# A nanobody against a bacterial restriction endonuclease subunit S

Target, restriction endonuclease subunit S (possibly a single domain): MVVPEGWEVVRLGDKAEIYRGGSPRPINLFLTTKSDGINWIKIGDVSPKSKFITSTQERIIPEGALYSRFVYQGDFILSNSMSFGRAYILKIDGCIHDGWLTIQKYNECFDTDFLYYTLHSKNILLQY

Starting nanobody, with both chains numbered sequentially: EVQLQESGGGLVQAGGSLRLSCAASGSIPSIRIMGWYRQAPGKQREVVAVITSRKKAFYVDSVKGRFTISRDNAKNTVYLQMNSLKPEDTAVYYCNVGIQVGFIRIEWGKGTLVTVSS

The two are predicted to dock like this:
């Protein structure tokens, strides 16, 4: 791959753990309205202007956590489609469906705000 | 690979208590989720409780307030304290672990029988 002038390639796979989300199937059997359910994190839960994800509209029952990707406060998530190129920092624990990627265990190599800036820089190509 | 050893099952009268434990051993990657499931005769296996590595616990409604899940991360061991047992709690109880390094995988124990007599 030819890297454009003024761009850098950053290999996240050597410095952090990057995983795709997963969905319990069929999801409707796992959804719950109870406030003590596990947060089910969807694209609709993000504000267009937000750096953070702080709440979810839906939750899942505990069984769903075994079949999904559990993420913790402080982890990054970004859309698998990458259509907007945005990453979000979690302020909640929860599970992410297979339309997300997550970046975890990055703090040995990256400050959180530095990584956030890097992921949103126009001159950085990310290599996963 | 990960191997799971349950203990603590047995026969108990209604209203009684049991404590189950399950130790994970072997080549152990990071275990994000540990849990307990149960299967009564002729029924599908159902979740009872799960607990995260940061010790946040989640329960199904039928056991909430009666069962307490806990874990010891240093020993890779999960526990289920079962109080106020009912005949409906009679089942084989399985521990499981959710391994989330790479693909999402679930490993299951062999089960321990809990019988609650009326």
């Amino acid at each position: 791959m030819v890297v454009p002038e003024g761009w850098e390639v950053v290999r996240l796979g050597d410095k952090a753990e990057i995983y795709r989300g997963g969905s319990p199937r069929p999801i409707n059997l796992f959804l719950t309205t109870k406030s003590d359910g596990i947060n089910w994190i969807k694209i609709g839960d993000v504000s267009p202007k937000s750096k953070f994800i702080t709440s979810t509209q839906e939750r899942i029952i505990p069984e769903g956590a075994l079949y999904s990707r559990f993420v913790y406060q402080g982890d990054f998530i970004l859309s698998n489609s990458m259509s907007f190129g945005r990453a979000y920092i979690l302020k909640i624990d929860g599970c992410i469906h297979d339309g997300w990627l997550t970046i975890q265990k990055y703090n040995e190599c990256f400050d959180t705000d530095f990584l956030y800036y890097t992921l949103h820089s126009k001159n950085i190509l990310l290599q996963y | 690979e990960v191997q799971l050893q349950e203990s603590g099952g047995g026969l108990v009268q209604a209203g009684g208590s049991l404590r189950l434990s399950c130790a994970a051993s072997g080549s152990i990657p990071s275990i994000r989720i540990m849990g307990w499931y149960r299967q009564a005769p002729g029924k599908q296996r159902e979740v009872v409780a799960v607990i995260t590595s940061r010790k946040k616990a989640f329960y199904v409604d039928s056991v909430k307030g009666r069962f307490t899940i806990s874990r010891d991360n240093a020993k890779n061991t999960v526990y289920l304290q079962m109080n106020s047992l009912k005949p409906e709690d009679t089942a084989v109880y399985y521990c499981n672990v959710g391994i989330q390094v790479g693909f999402i995988r679930i490993e299951w124990g062999k089960g321990t029988l809990v019988t609650v007599s009326s």

All structures and outcomes here are computed, with each sequence change judged from a predicted interface rather than measured.

## CDR2 and CDR1 around target Y72

The first mutant is R54L/Y59H/V101F. In CDR2, R54 lies against target Y72 and Y59 grazes target P62, while V101 in CDR3 has no steady partner. Predicted affinity is essentially unchanged, and the starting design remains the current lead. L54 still packs on Y72, H59 brushes target D36, and F101 meets target Y19. Leucine may stand in for arginine's aliphatic stem, though the other substitutions could mask a cost.

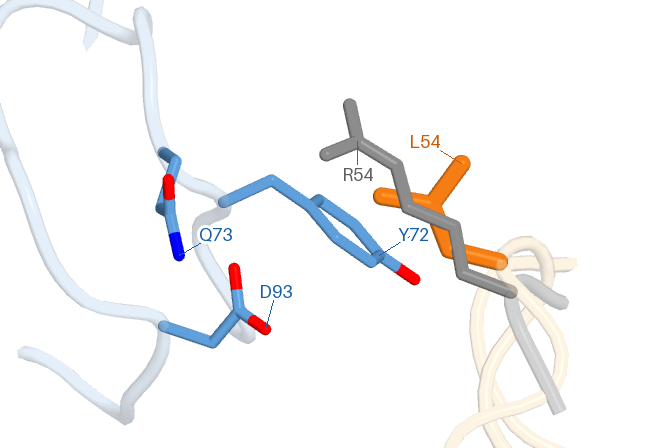
R54L beside target Y72, Q73 and D93, with the old side chain gray, the new one orange and the target blue. These views use one predicted model apiece and draw its polar contacts as dashes; the description keeps to bonds found in a majority of the models.

V50I/R54S alters two CDR2 residues that rest on target P62 and Y72, respectively. The predicted loss is large. The mutant cannot be placed reliably, so there are no contacts to apportion the blame.

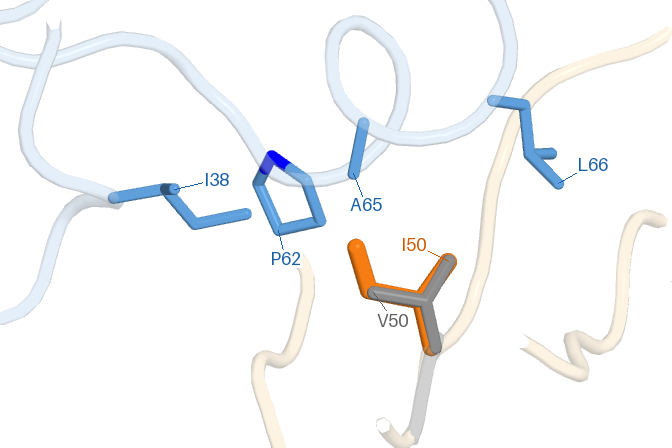
V50I, overlaid on the earlier pose, near target I38, P62, A65 and L66.

R32K changes a CDR1 arginine that only grazes target K105. Predicted affinity falls, and the pose becomes uncertain. The charge is conserved, and so marginal a contact does not explain the result.

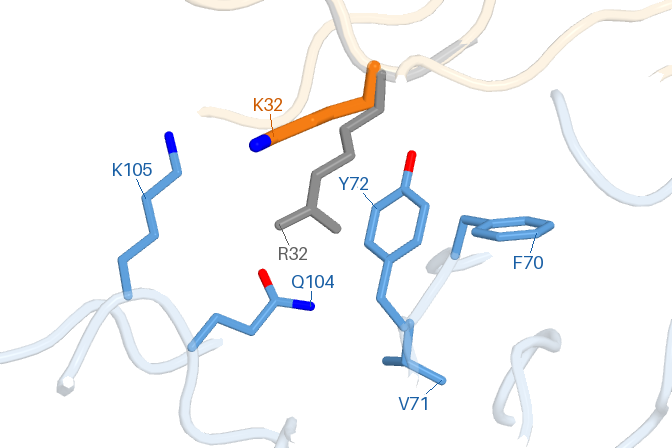
R32K, overlaid on the earlier pose, near target Y72, Q104 and K105.

In R54W/F58Q/G102Y, the outgoing residues are R54 on target Y72, F58 of CDR2 on target I38 and P62, and a CDR3 glycine without a steady contact. Predicted affinity drops sharply, with no dependable pose. Losing the phenylalanine's hydrophobic surface is one plausible cause, but the substitutions cannot be separated.

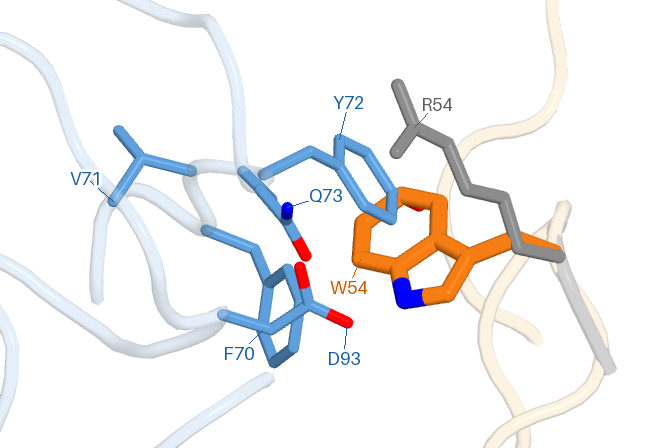
R54W, overlaid on the earlier pose, near target F70, Y72 and D93.

R54E reverses the charge of the side chain lying on target Y72. This substitution alone brings a large predicted loss and leaves the docking unresolved. A carboxylate probably makes a poor neighbor for the ring and for nearby target D93.

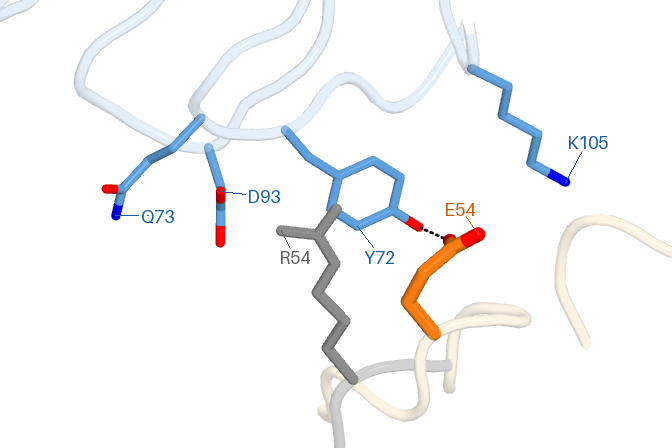
R54E beside target Y72, Q73, D93 and K105.

R32G/F103D removes the arginine grazing target K105 and replaces a CDR3 phenylalanine that has no regular partner. Predicted affinity rises, making this the current lead. G32 has no steady contact, and D103 just reaches target R69. Less positive charge near K105 and an acid near R69 could both help, but neither is tested alone.

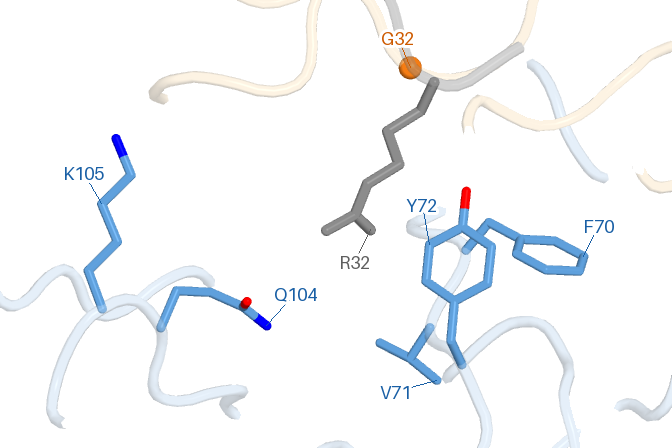
R32G near target F70, Y72, Q104 and K105.

In the current lead, R54 both packs on target Y72 and forms a salt bridge with target D75. R54S, now on its own, gives a large predicted loss. Serine barely reaches Y72 or target D93, and neighboring S53 loses its backbone hydrogen bond to Y72. New binder contacts, S30 with target K105 and W108 with target L66, do not compensate. Position 54 seems to need enough side chain to cover the ring.

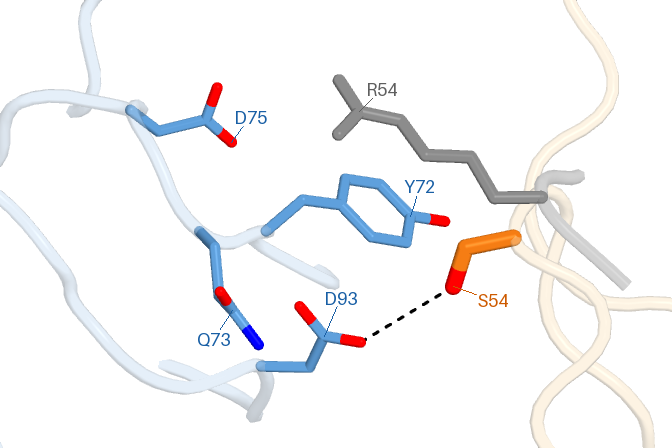
R54S beside target Y72, Q73, D75 and D93.

R54D/G98L replaces the same arginine, with its contacts to target Y72 and D75, along with a CDR3 glycine that has no steady partner. Predicted affinity falls steeply, and no trustworthy pose emerges. A short acid facing D75 could account for this, so we learn little about L98.

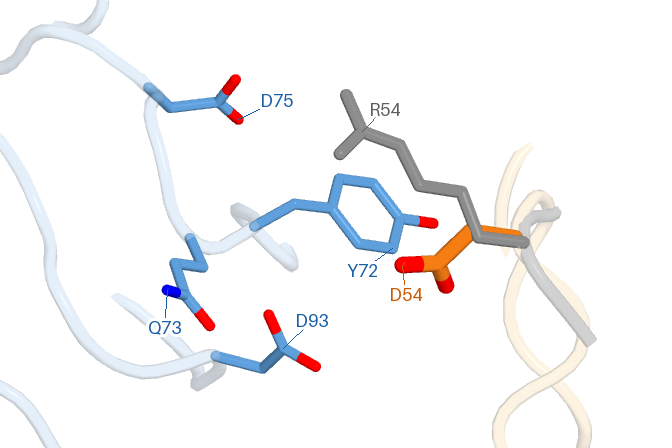
R54D, overlaid on the earlier pose, near target Y72, D75 and D93.

## CDR3 and CDR1 along target A65 to R69

G98Q gives that noncontacting glycine a polar side chain. The result is a predicted gain, and the mutant becomes the current lead. Q98 hydrogen-bonds to the target backbone at A65, L66 and S68, and binder Q100 now packs on target Y19. Binder I33 loses target F70, and G102 loses a backbone bond to target R69. The amide suits exposed backbone, though replacing glycine may also simply steady the loop.

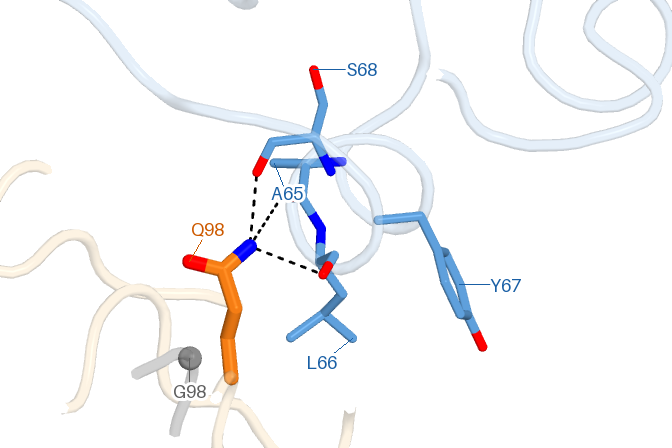
G98Q beside target A65, L66, Y67 and S68.

S30L/Y59E/G102V changes one residue in each CDR, and these lightly touch target Y19, P62 and R69, respectively. There is a large predicted loss. V102 nevertheless makes backbone hydrogen bonds to target R20 and R69, L30 skims target E17, Y19 and K105, and E59 has no steady partner. These contacts do not explain the decline.

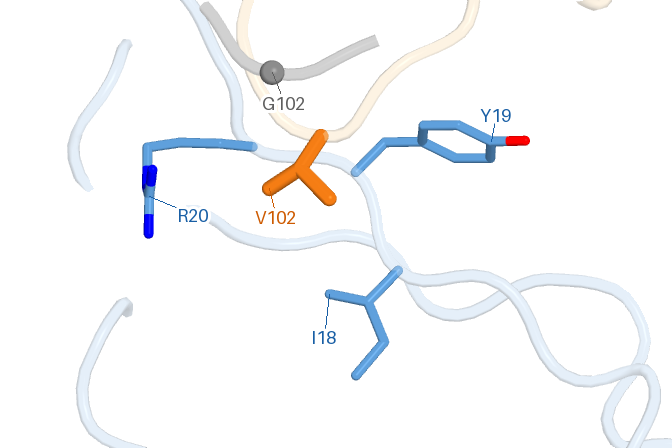
G102V beside target I18, Y19 and R20.

I33V/K55R/Q98A trims I33 of CDR1, which packs on target A65 and L66, swaps a noncontacting CDR2 lysine, and removes the glutamine bonded to the target backbone. Predicted affinity holds about level, and the current lead stays. V33 keeps the packing, R55 finds no partner, and A98 only brushes L66. The glutamine's hydrogen bonds therefore look dispensable in this combination, which fits the idea that part of its benefit is conformational.

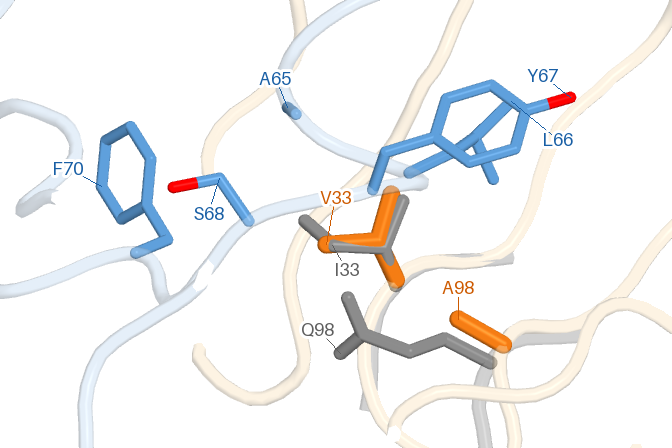
I33V and Q98A near target A65, L66, S68 and F70.

## The patch around target P62, L66 and F70

T52V/F58W alters two CDR2 contacts: T52 packs on target F70 and Y72 and hydrogen-bonds to the latter, while F58 covers target I38, P62 and F70. Predicted affinity falls a long way. V52 retains only F70, and W58 lies on target D36 and P62. Binder R54 also loses a backbone bond to Y72. The missing hydroxyl and the oversized ring are both plausible culprits.

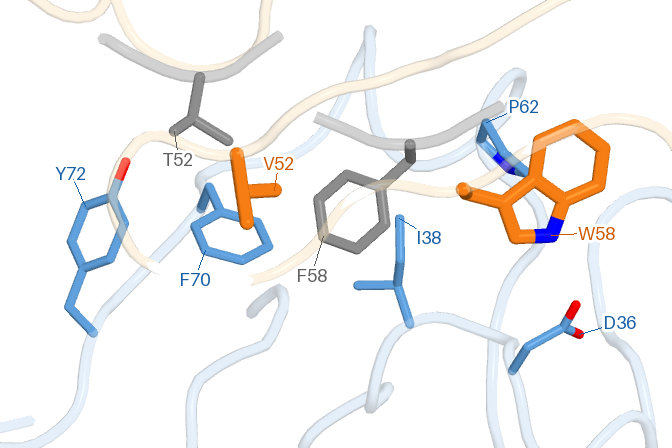
F58W and T52V near target D36, I38, P62, F70 and Y72.

S30G/I33F changes the CDR1 serine grazing target Y19 and the isoleucine on target A65 and L66. A large predicted loss follows. G30 has no steady contact, and F33 adds target F70 to its partners, but binder Q100 leaves Y19. The larger ring may displace CDR3, although the glycine could contribute too.

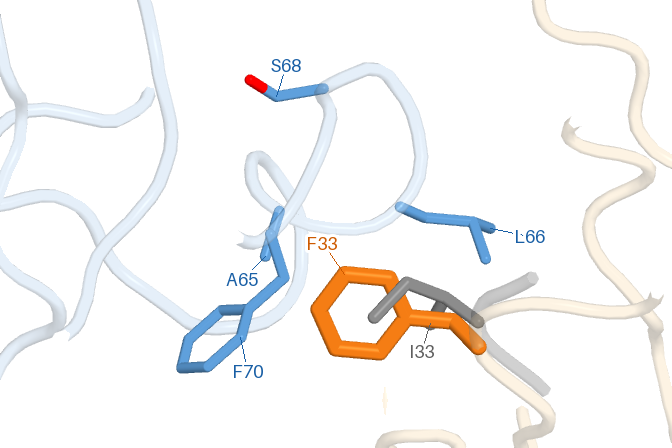
I33F beside target A65, L66, S68 and F70.

V50I/F58R changes both CDR2 side chains resting on target P62, of which F58 also touches target I38 and F70. Predicted affinity is much lower. I50 stays on P62, and R58 keeps I38 and P62 but gives up F70. Binder Q100 again leaves target Y19. A charged group probably suits this hydrophobic patch poorly, and isoleucine may crowd it.

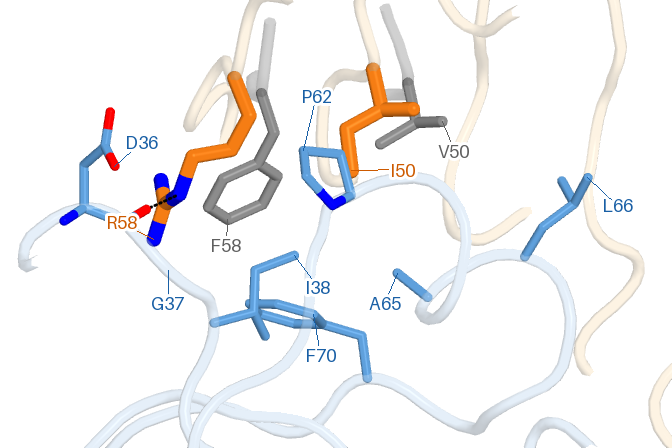
F58R and V50I near target I38, P62, L66 and F70.

V50Y/R54I replaces the valine on target P62 and the arginine engaging target Y72 and D75. The predicted loss is again large. Y50 spreads onto target L66, while framework residues Y37 and V47 lose target E63. I54 packs on Y72 and target D93, without the salt bridge or the backbone bond to Y72. Tyrosine may wedge the surfaces apart, and branched isoleucine may fit less well than leucine.

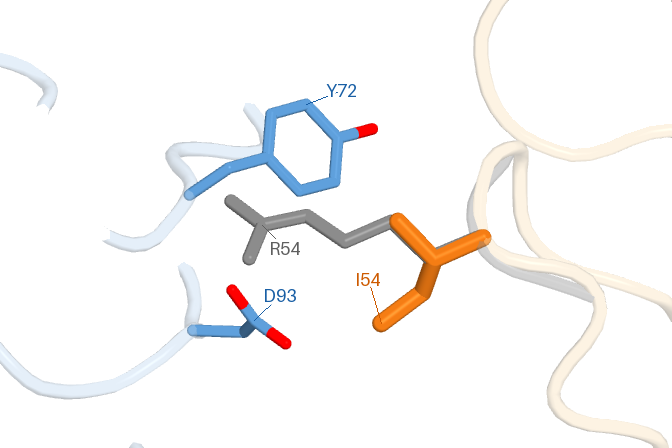
R54I near target Y72 and D93, with the old binder overlaid on the new pose.

I33F/Q98A changes the isoleucine on target A65 and L66 together with the glutamine bonded to that stretch of backbone. Predicted affinity drops heavily. F33 again reaches target F70, A98 has no steady contact, and binder T52 and R54 lose hydrogen bonds to target Y72. Because A98 is tolerated alongside V33, suspicion falls on the bulk of F33.

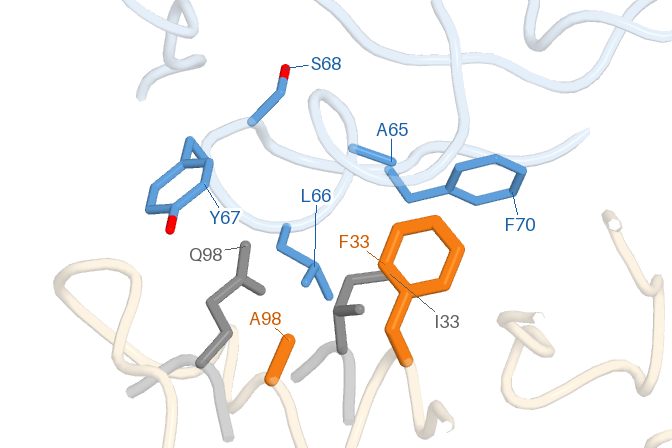
I33F and Q98A near target A65, L66, S68 and F70.

## CDR3 and the strand at target I18 to R20

In S53L/G102F/I106N, the outgoing S53 and G102 barely reach target Y72 and R69, respectively, while I106 of CDR3 packs on target L66 and Y67. Predicted affinity rises, and this mutant takes over as the current lead. L53 makes a backbone hydrogen bond to Y72, and N106 bonds to the backbone of L66 while still packing there. F102 lies against target I18, Y19, R20 and L101, with backbone bonds to R20 and R69. Binder D103 gains a salt bridge to R20, though I33 leaves target A65 and L66.

V102 makes the same backbone bonds in a mutant that fares poorly, so the aromatic packing may matter, but none of the three substitutions is isolated.

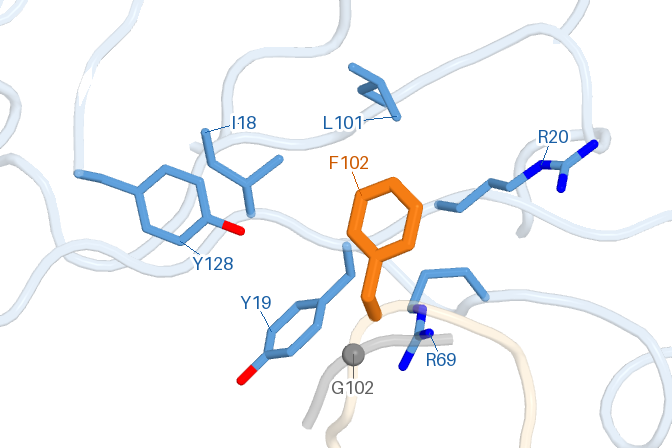
G102F near target I18, Y19, R20, R69 and L101, with the old binder overlaid on the new pose.

The best design overall carries R32G/S53L/G98Q/G102F/F103D/I106N, with a confidently modelled interface and a large predicted gain over the start.

Its sequence is: EVQLQESGGGLVQAGGSLRLSCAASGSIPSIGIMGWYRQAPGKQREVVAVITLRKKAFYVDSVKGRFTISRDNAKNTVYLQMNSLKPEDTAVYYCNVQIQVFDIRNEWGKGTLVTVSS

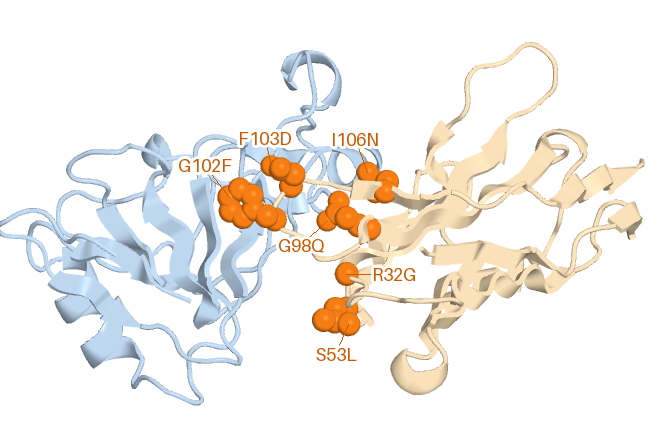
The final complex, with the target pale blue, the binder pale orange and the changed side chains as orange spheres.

## What this target wants from a binder

The predictions favor a CDR2 that covers target Y72 with a long side chain at position 54. Arginine serves, and leucine is tolerated in one combination, whereas serine and glutamate each bring a large predicted loss. They also favor keeping T52 against target F70 and Y72, F58 on target I38, P62 and F70, and modest aliphatic residues at 33 and 50. Aromatics at 33 or 50, and every replacement tried at 58, appear only in poorly faring mutants, always with other substitutions.

In CDR3, the predictions favor glutamine over glycine at 98, beside the backbone of target S68. The best model also has phenylalanine at 102 against the target I18 to R20 strand, aspartate at 103 facing R20, and asparagine at 106 bonded to the backbone of L66, all introduced in combinations. Binder Y37, V47 and I104 add packing along target P62 to R69, while D61 and K64 pair with target K34 and D36, though none of these is varied.

The main things to avoid, on these predictions, are a short or acidic residue at 54, lysine at 32, and extra bulk over target P62 and L66.